The target is ribonuclease H from Porphyromonas gulae: MYIAFTDGSATTKGRKTGGAAYIILDKNKKVLYENSKGFVGTTNNRMEMLAIISAVAWIPKGNTIRVYTDSRYCIQMFTAETISKEAKNQDLIKLFHKVVRHKRIQFVWVKGHNGDKWNERADRLATTAHAKISRI

Our starting nanobody, numbered sequentially along the chain: QVQLVESGGGLVQVGGSLRLSCVVSGSVPNIYSRGWYRQAPGKRREMVADITRRGIIIYAGSVKGRFTISRDNAKKTSYLQMNNVKPEDTGVYYCRLVSELEYWGQGTQVTVSS

Co-folded model of the target and the binder:
């Protein structure tokens, strides 16, 4: 069992910069890996989707990952039986289903800014990556 | 006729365990998901756990690894394993089945006592 905390954000103005981050833990809550990256030309929903996709991609096939997210949008889009042809972010939905092959996914929906130390750490990683790309 | 019947509710001590079962009678084609919801007195019904046709599981944050949803398609049954229960877990638990229509059970009372 792997555990992931993810976060993503973006601005709606200027270059539309954003950041995405994920933290991977083992079942005993030891940090195995963490990463973040800044982006331009993006949206909040895309950053949250990419954070989840990256966490799922990191784990080996045949394993289970439990993903903590405050994004009901991501949960809805990644778990929907069918997707409208007018739906946005279809490229990332397709990528999610590719990286999830031969893996087991559990989502845990959490409220944003809930005081959980792992959620706060993921937020700081995403915010730091966002700030770095904003200066470039 | 399609009916969902919950069982396994009752009184449980804080820190204890309880297993809820939900059996489908009748035939329902194209099941998209099976889930569990709960309602405490004076509160809205809230999602506890859901499992999609593809096997993706969704949990409410309030049950934080204490509850486990599972299913047995051969027995037409879904399960909610409740471990380390807390007073805030008290309420009526409803199973839900989503296809082209949405189906609900009548509910089973879970009461957590100290």
């Amino acid at each position: 069992m792997y555990i992931a905390f993810t976060d993503g954000s973006a601005t709606t103005k200027g270059r539309k910069t954003g950041g995405a981050a994920y933290i991977i833990l083992d079942k005993n809550k030891k940090v195995l890996y963490e990463n973040s990256k800044g982006f331009v030309g993006t949206t909040n929903n895309r950053m949250e989707m990419l954070a989840i996709i990256s966490a799922v991609a990191w784990i080996p096939k045949g394993n289970t990952i439990r993903v903590y997210t405050d994004s009901r949008y991501c949960i809805q889009m990644f778990t929907a039986e069918t997707i409208s042809k007018e739906a946005k972010n279809q490229d990332l939905i397709k990528l999610f289903h590719k990286v999830v092959r031969h893996k087991r996914i559990q989502f845990v929906w959490v409220k944003g800014h809930n005081g959980d130390k792992w959620n706060e750490r993921a937020d700081r990683l995403a915010t730091t990556a966002h700030a770095k790309i904003s200066r470039i | 006729q399609v009916q969902l019947v919950e069982s396994g509710g009752g009184l449980v001590q804080v820190g204890g365990s309880l297993r809820l079962s939900c059996v489908v009678s009748g035939s329902v084609p194209n099941i998209y998901s099976r889930g569990w919801y709960r309602q405490a007195p004076g509160k809205r019904r809230e999602m506890v756990a859901d499992i999609t046709r593809r096997g993706i599981i969704i949990y409410a944050g309030s049950v934080k690894g204490r509850f486990t949803i599972s299913r047995d398609n051969a027995k037409k049954t879904s399960y909610l394993q409740m471990n380390n229960v807390k007073p805030e877990d008290t309420g009526v638990y409803y199973c839900r089945l989503v296809s082209e229509l949405e189906y609900w059970g009548q509910g089973t009372q879970v009461t957590v006592s100290s």

Every structure and effect here comes from computation, and none has been measured.

## Candidate 1

We begin with R53T, R54H and I57T in the binder's CDR2. R53 forms a salt bridge with target E81, and R54 hydrogen-bonds to target H97. I57 pairs its backbone with target strand residues I105 and F107 while resting against Q106. Predicted binding is far weaker, and no reliable pose emerges. Losing the salt bridge may contribute, but we cannot separate the replacements.

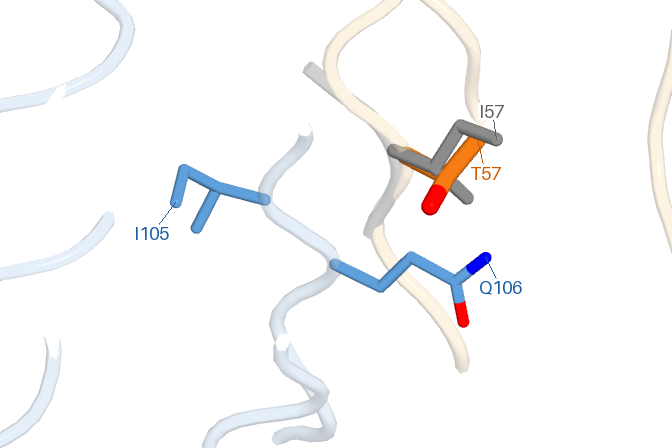
I57T is overlaid on the template's pose near target I105 and Q106, with the old side chain gray, the new one orange and the target blue. These views use one predicted model apiece and draw its polar contacts as dashes; some don't hold up in repeat predictions, and the text doesn't count them.

## Candidate 2

The starting design remains our template, the best so far, and now receives R53P, I57V and Y59H. Beside the contacts of R53 and I57 just described, Y59 pairs its backbone with target F107 and W109 and leans on V108. The predicted loss is large, again without a dependable pose. Proline removes a charge and constrains the backbone, though any of the three could be responsible.

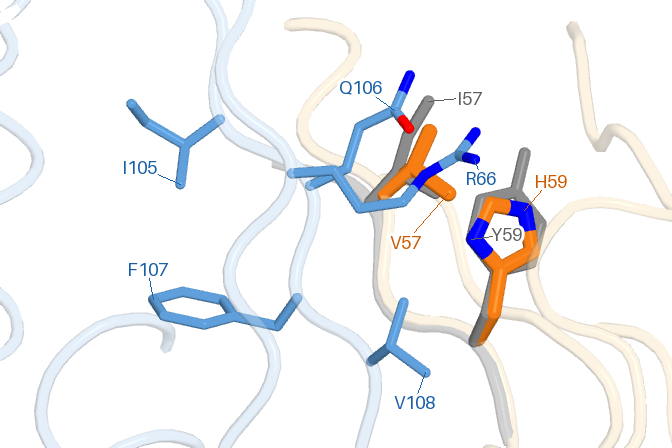
Y59H and I57V are overlaid on the template's pose beside target I105 through V108.

## Candidate 3

Next comes I58T alone. This CDR2 isoleucine sits against I75 and T79 on a target helix. Predicted affinity decreases sharply, and the binder cannot be placed with confidence. Threonine is smaller and more polar, so it probably covers this largely nonpolar patch less well.

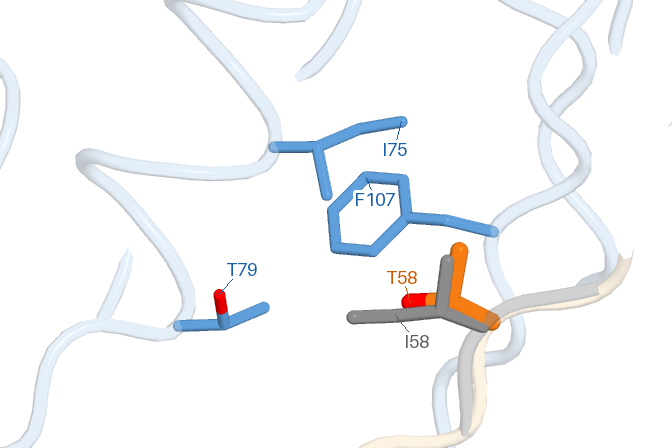
I58T is overlaid on the template's pose near target I75, T79 and F107.

## Candidate 4

Now consider I56H, at a CDR2 residue nestled against target F96 and F107. We get a large predicted loss and no trustworthy pose. A polar imidazole is plausibly a poor substitute for a hydrocarbon among these phenylalanines.

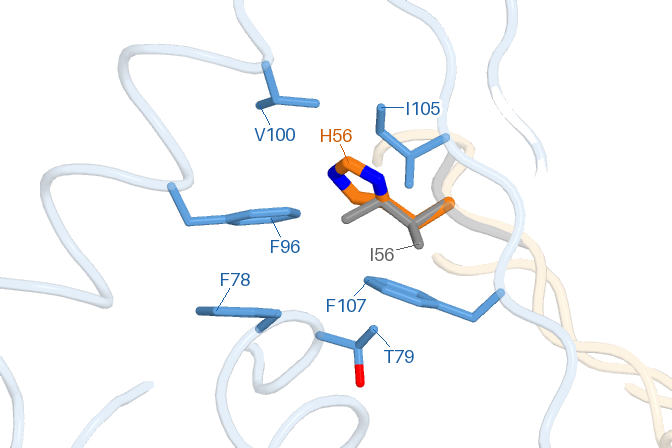
I56H is overlaid on the template's pose near target F78, F96, I105 and F107.

## Candidate 5

With I58H, we return to the residue touching target I75 and T79. Predicted binding is much weaker, and the pose is uncertain. Like threonine, histidine adds polarity, and its flat ring may also fit poorly.

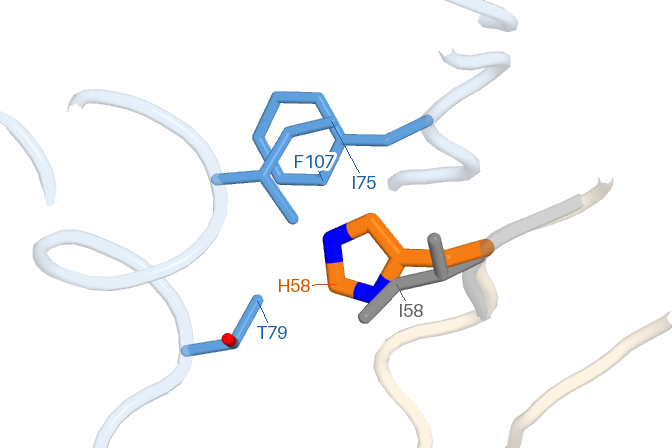
I58H is overlaid on the template's pose near target I75, T79 and F107.

## Candidate 6

Y59V replaces the ring lying against target V108. Predicted affinity decreases. V59 keeps the backbone bonds but loses the V108 contact, and binder I57 loses its bond to target I105. Binder I56 now touches I105, while binder K64 meets the like-charged target R66. Valine seems too short to cover the strand as the ring does.

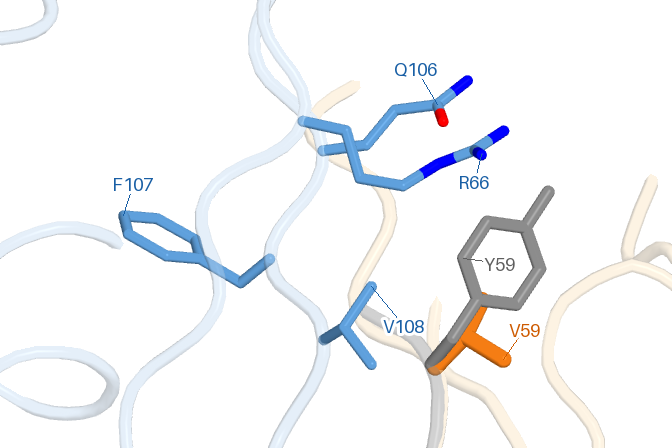
Y59V is shown with target R66, Q106, F107 and V108.

## Candidate 7

Here I57Q and Y59F alter two residues that pair with the target strand, their side chains touching Q106 and V108 respectively. The result is a predicted gain, and this becomes the template.

Both keep their backbone bonds. Q57 adds a hydrogen bond to Q106, F59 packs against Q106 instead of V108, and binder R54 gains packing against target H97. An amide partner and a neighboring ring may suit Q106 together, but neither replacement is tested alone.

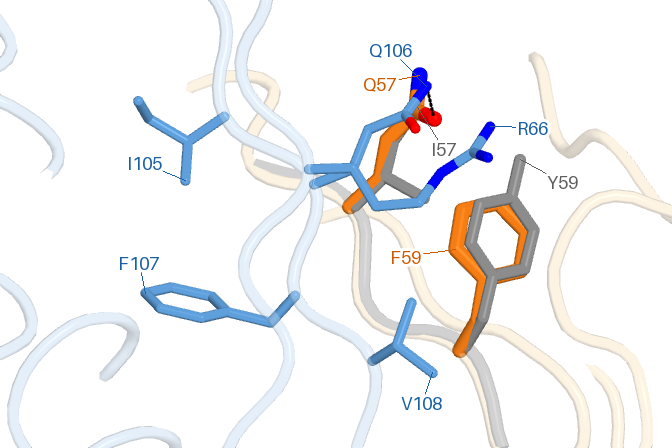
Y59F and I57Q are shown with target R66 and I105 through V108.

## Candidate 8

We now combine Y32K, Q57I and I58T. Y32, in CDR1, touches target E81, Q57 hydrogen-bonds to Q106, and I58 contacts I75, T79 and F107. Predicted binding is weaker.

K32 still touches E81, but forms no salt bridge. I57 gives up the hydrogen bond to Q106, and T58 no longer reaches T79. Either could explain the loss, although this time a pose survives with threonine at 58.

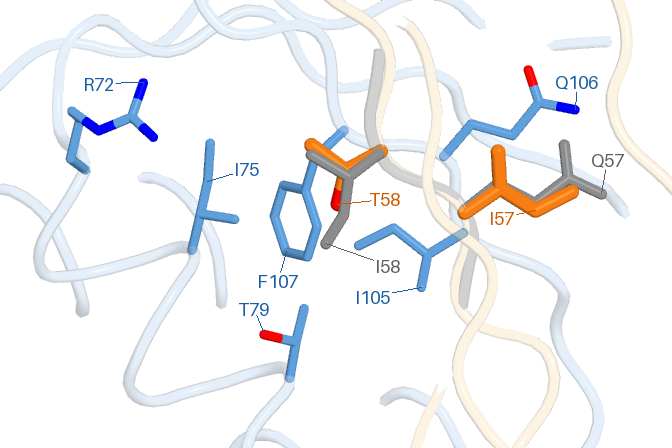
Q57I and I58T are shown with target I75, T79, Q106 and F107.

## Candidate 9

The next replacements are P29R and Y32F in CDR1, with T52K in CDR2. P29 has no lasting target contact, Y32 touches E81, and T52 touches T79. Predicted affinity increases, so all three enter the template.

F32 and K52 keep the same partners, and R29 makes no steady contact. Binder I56 gains target I105, while binder R54 loses its packing on H97. Added positive charge near acidic E81 might help, but the contacts do not single out a cause.

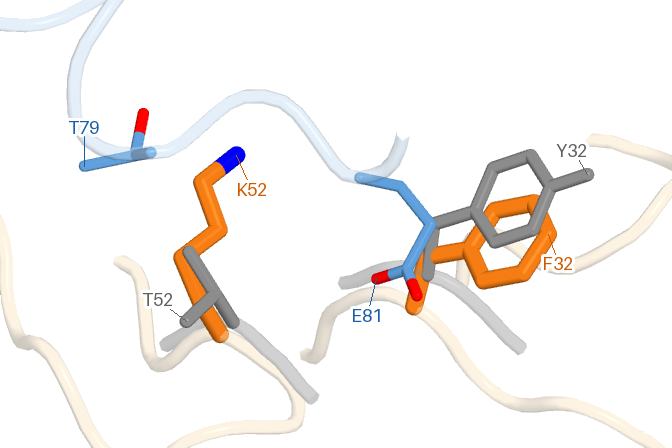
Y32F and T52K are shown with target T79 and E81.

## Candidate 10

What about Q57N with I58Y? Q57 bonds to the target strand, including Q106, and I58 rests on I75 and T79. The predicted loss is severe, with no credible pose. Asparagine may fall short of Q106, or tyrosine may crowd the helix.

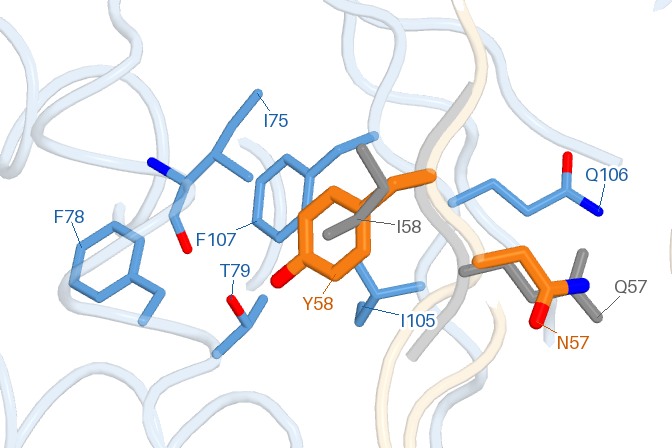
Q57N and I58Y are overlaid on the template's pose near target I75, T79, Q106 and F107.

## Candidate 11

K52Y puts a ring in place of the lysine against target T79. Predicted binding is far weaker. Y52 still touches T79, and binder I56 loses target I105, which hardly explains so large an effect. The ring's bulk may be unwelcome where threonine and lysine are both accommodated.

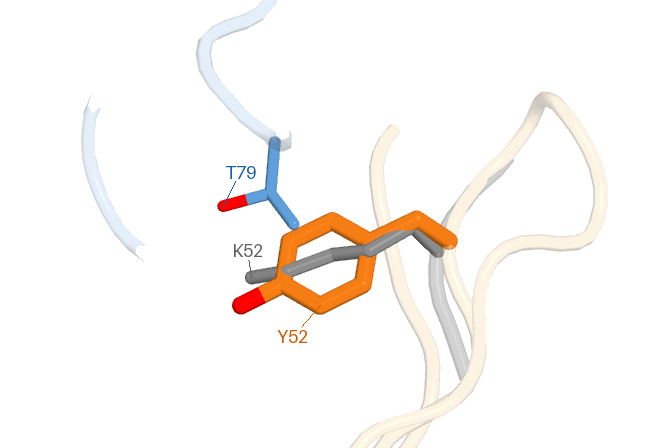
K52Y is shown beside target T79.

## Candidate 12

E100R reverses a charge in CDR3, at a position with no persistent target contact. We see a predicted gain, and the template takes on R100. The arginine makes no persistent contact either, so contacts cannot explain the gain. Longer-range electrostatics or an effect on the binder's own loop are possibilities.

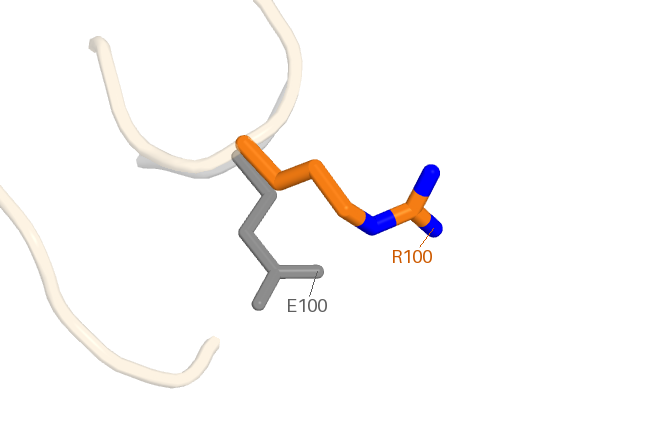
E100R is shown with no target residue close enough to draw.

## Candidate 13

I58F swaps the isoleucine against target I75, T79 and F107 for a nonpolar ring. Predicted affinity decreases steeply, and no convincing pose is found. Hydrophobicity alone is apparently insufficient. Taken with threonine, histidine and tyrosine, this suggests that the site also selects for isoleucine's size and shape.

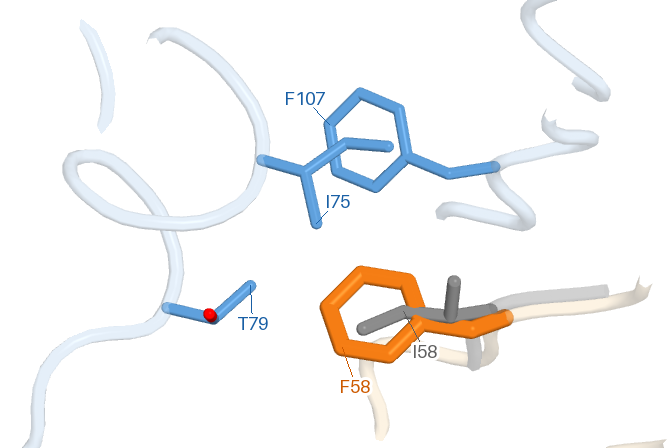
I58F is shown with target I75, T79 and F107.

## Candidate 14

We turn to I56S with Q57N. I56 now contacts target T79, F96, I105 and F107, while Q57 hydrogen-bonds to Q106. Predicted binding is much weaker, and the pose is unresolved. Serine would leave the hydrophobic cluster poorly filled, consistent with the I56H result, but the shorter amide at 57 may share the blame.

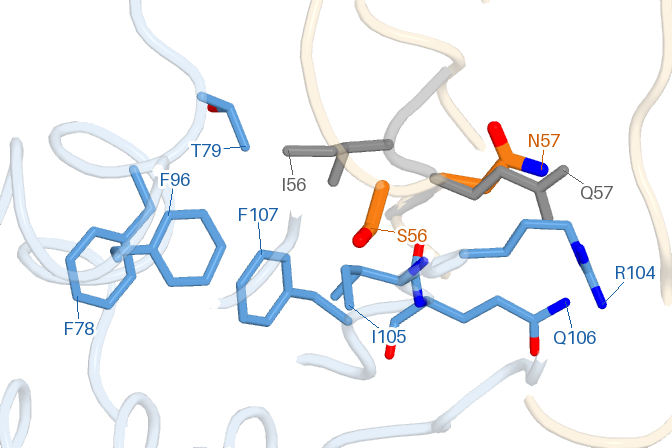
I56S and Q57N are overlaid on the template's pose near target T79, F96, I105, Q106 and F107.

## Candidate 15

K52S and R53K change the residue touching target T79 and the one salt-bridged to E81. The outcome is a predicted loss. K53 preserves the bridge and binder R54 regains packing on target H97, but S52 only grazes T79. Reduced packing at 52 is a likely cause, though lysine may also be an imperfect stand-in for arginine.

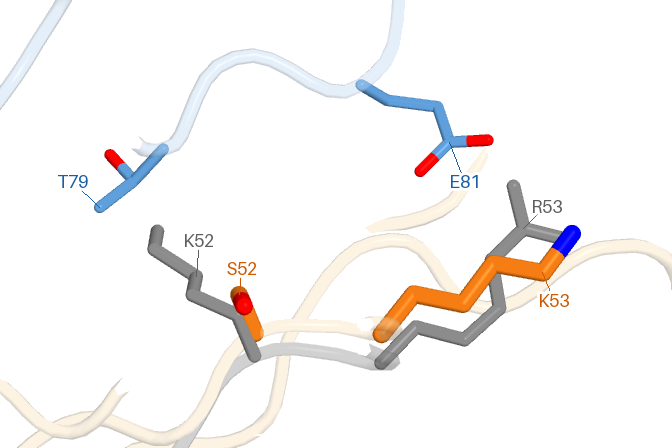
R53K and K52S are shown with target T79 and E81.

## Candidate 16

F59T replaces the ring against target Q106, at a position whose backbone pairs with F107 and W109. Predicted affinity decreases greatly. T59 keeps the backbone bonds but loses the Q106 packing. Binder Q57 also loses its hydrogen bond to Q106, and binder I56 loses target F96. As with valine, a small side chain seems unable to support the neighboring contacts.

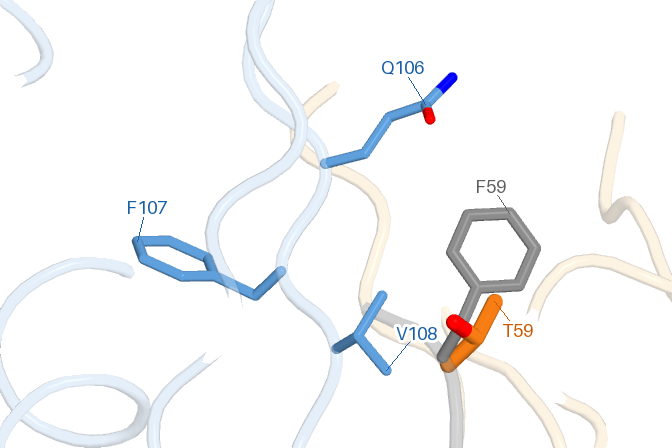
F59T is shown with target Q106, F107 and V108.

## What the target wants

The best design is candidate 12, carrying P29R, Y32F, T52K, I57Q, Y59F and E100R. Its predicted binding is far stronger than the starting design's, and its interface is modelled with confidence.

Its sequence is: QVQLVESGGGLVQVGGSLRLSCVVSGSVRNIFSRGWYRQAPGKRREMVADIKRRGIQIFAGSVKGRFTISRDNAKKTSYLQMNNVKPEDTGVYYCRLVSRLEYWGQGTQVTVSS

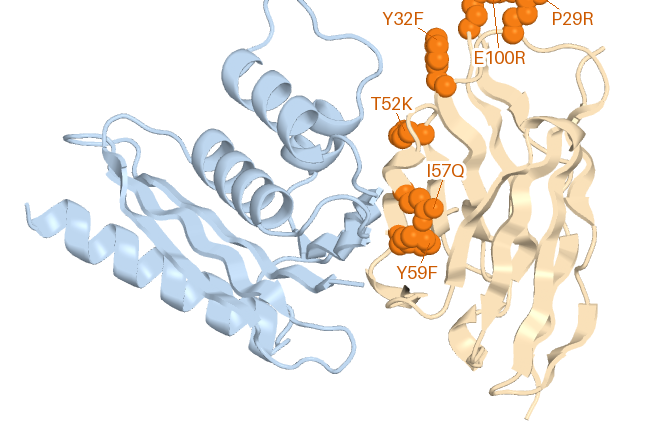
The final complex is shown with the target pale blue, the binder pale orange and the replaced side chains as orange spheres.

The predictions favor a binder that pairs with the target's I105 to W109 strand, here through the backbones of Q57, F59 and framework G61, while filling the hydrophobic surface beside it. That surface prefers isoleucine at binder 56, against target F96, I105 and F107, and at binder 58, against I75, T79 and F107. Around target Q106, glutamine at 57 and phenylalanine at 59 are favored as a pair.

Toward the edge, the favored design has K52 against target T79, with F32 and salt-bridging R53 at target E81. It also carries arginines at 29 and 100, though neither makes steady contact and only R100 is tested alone.

The predictions argue against polar residues at 56 and 58, rings at 52 and 58, and small branched side chains at 59. Shortening 52 or 57 and removing the charge at 53 also look unfavorable, although that evidence comes only from combined replacements.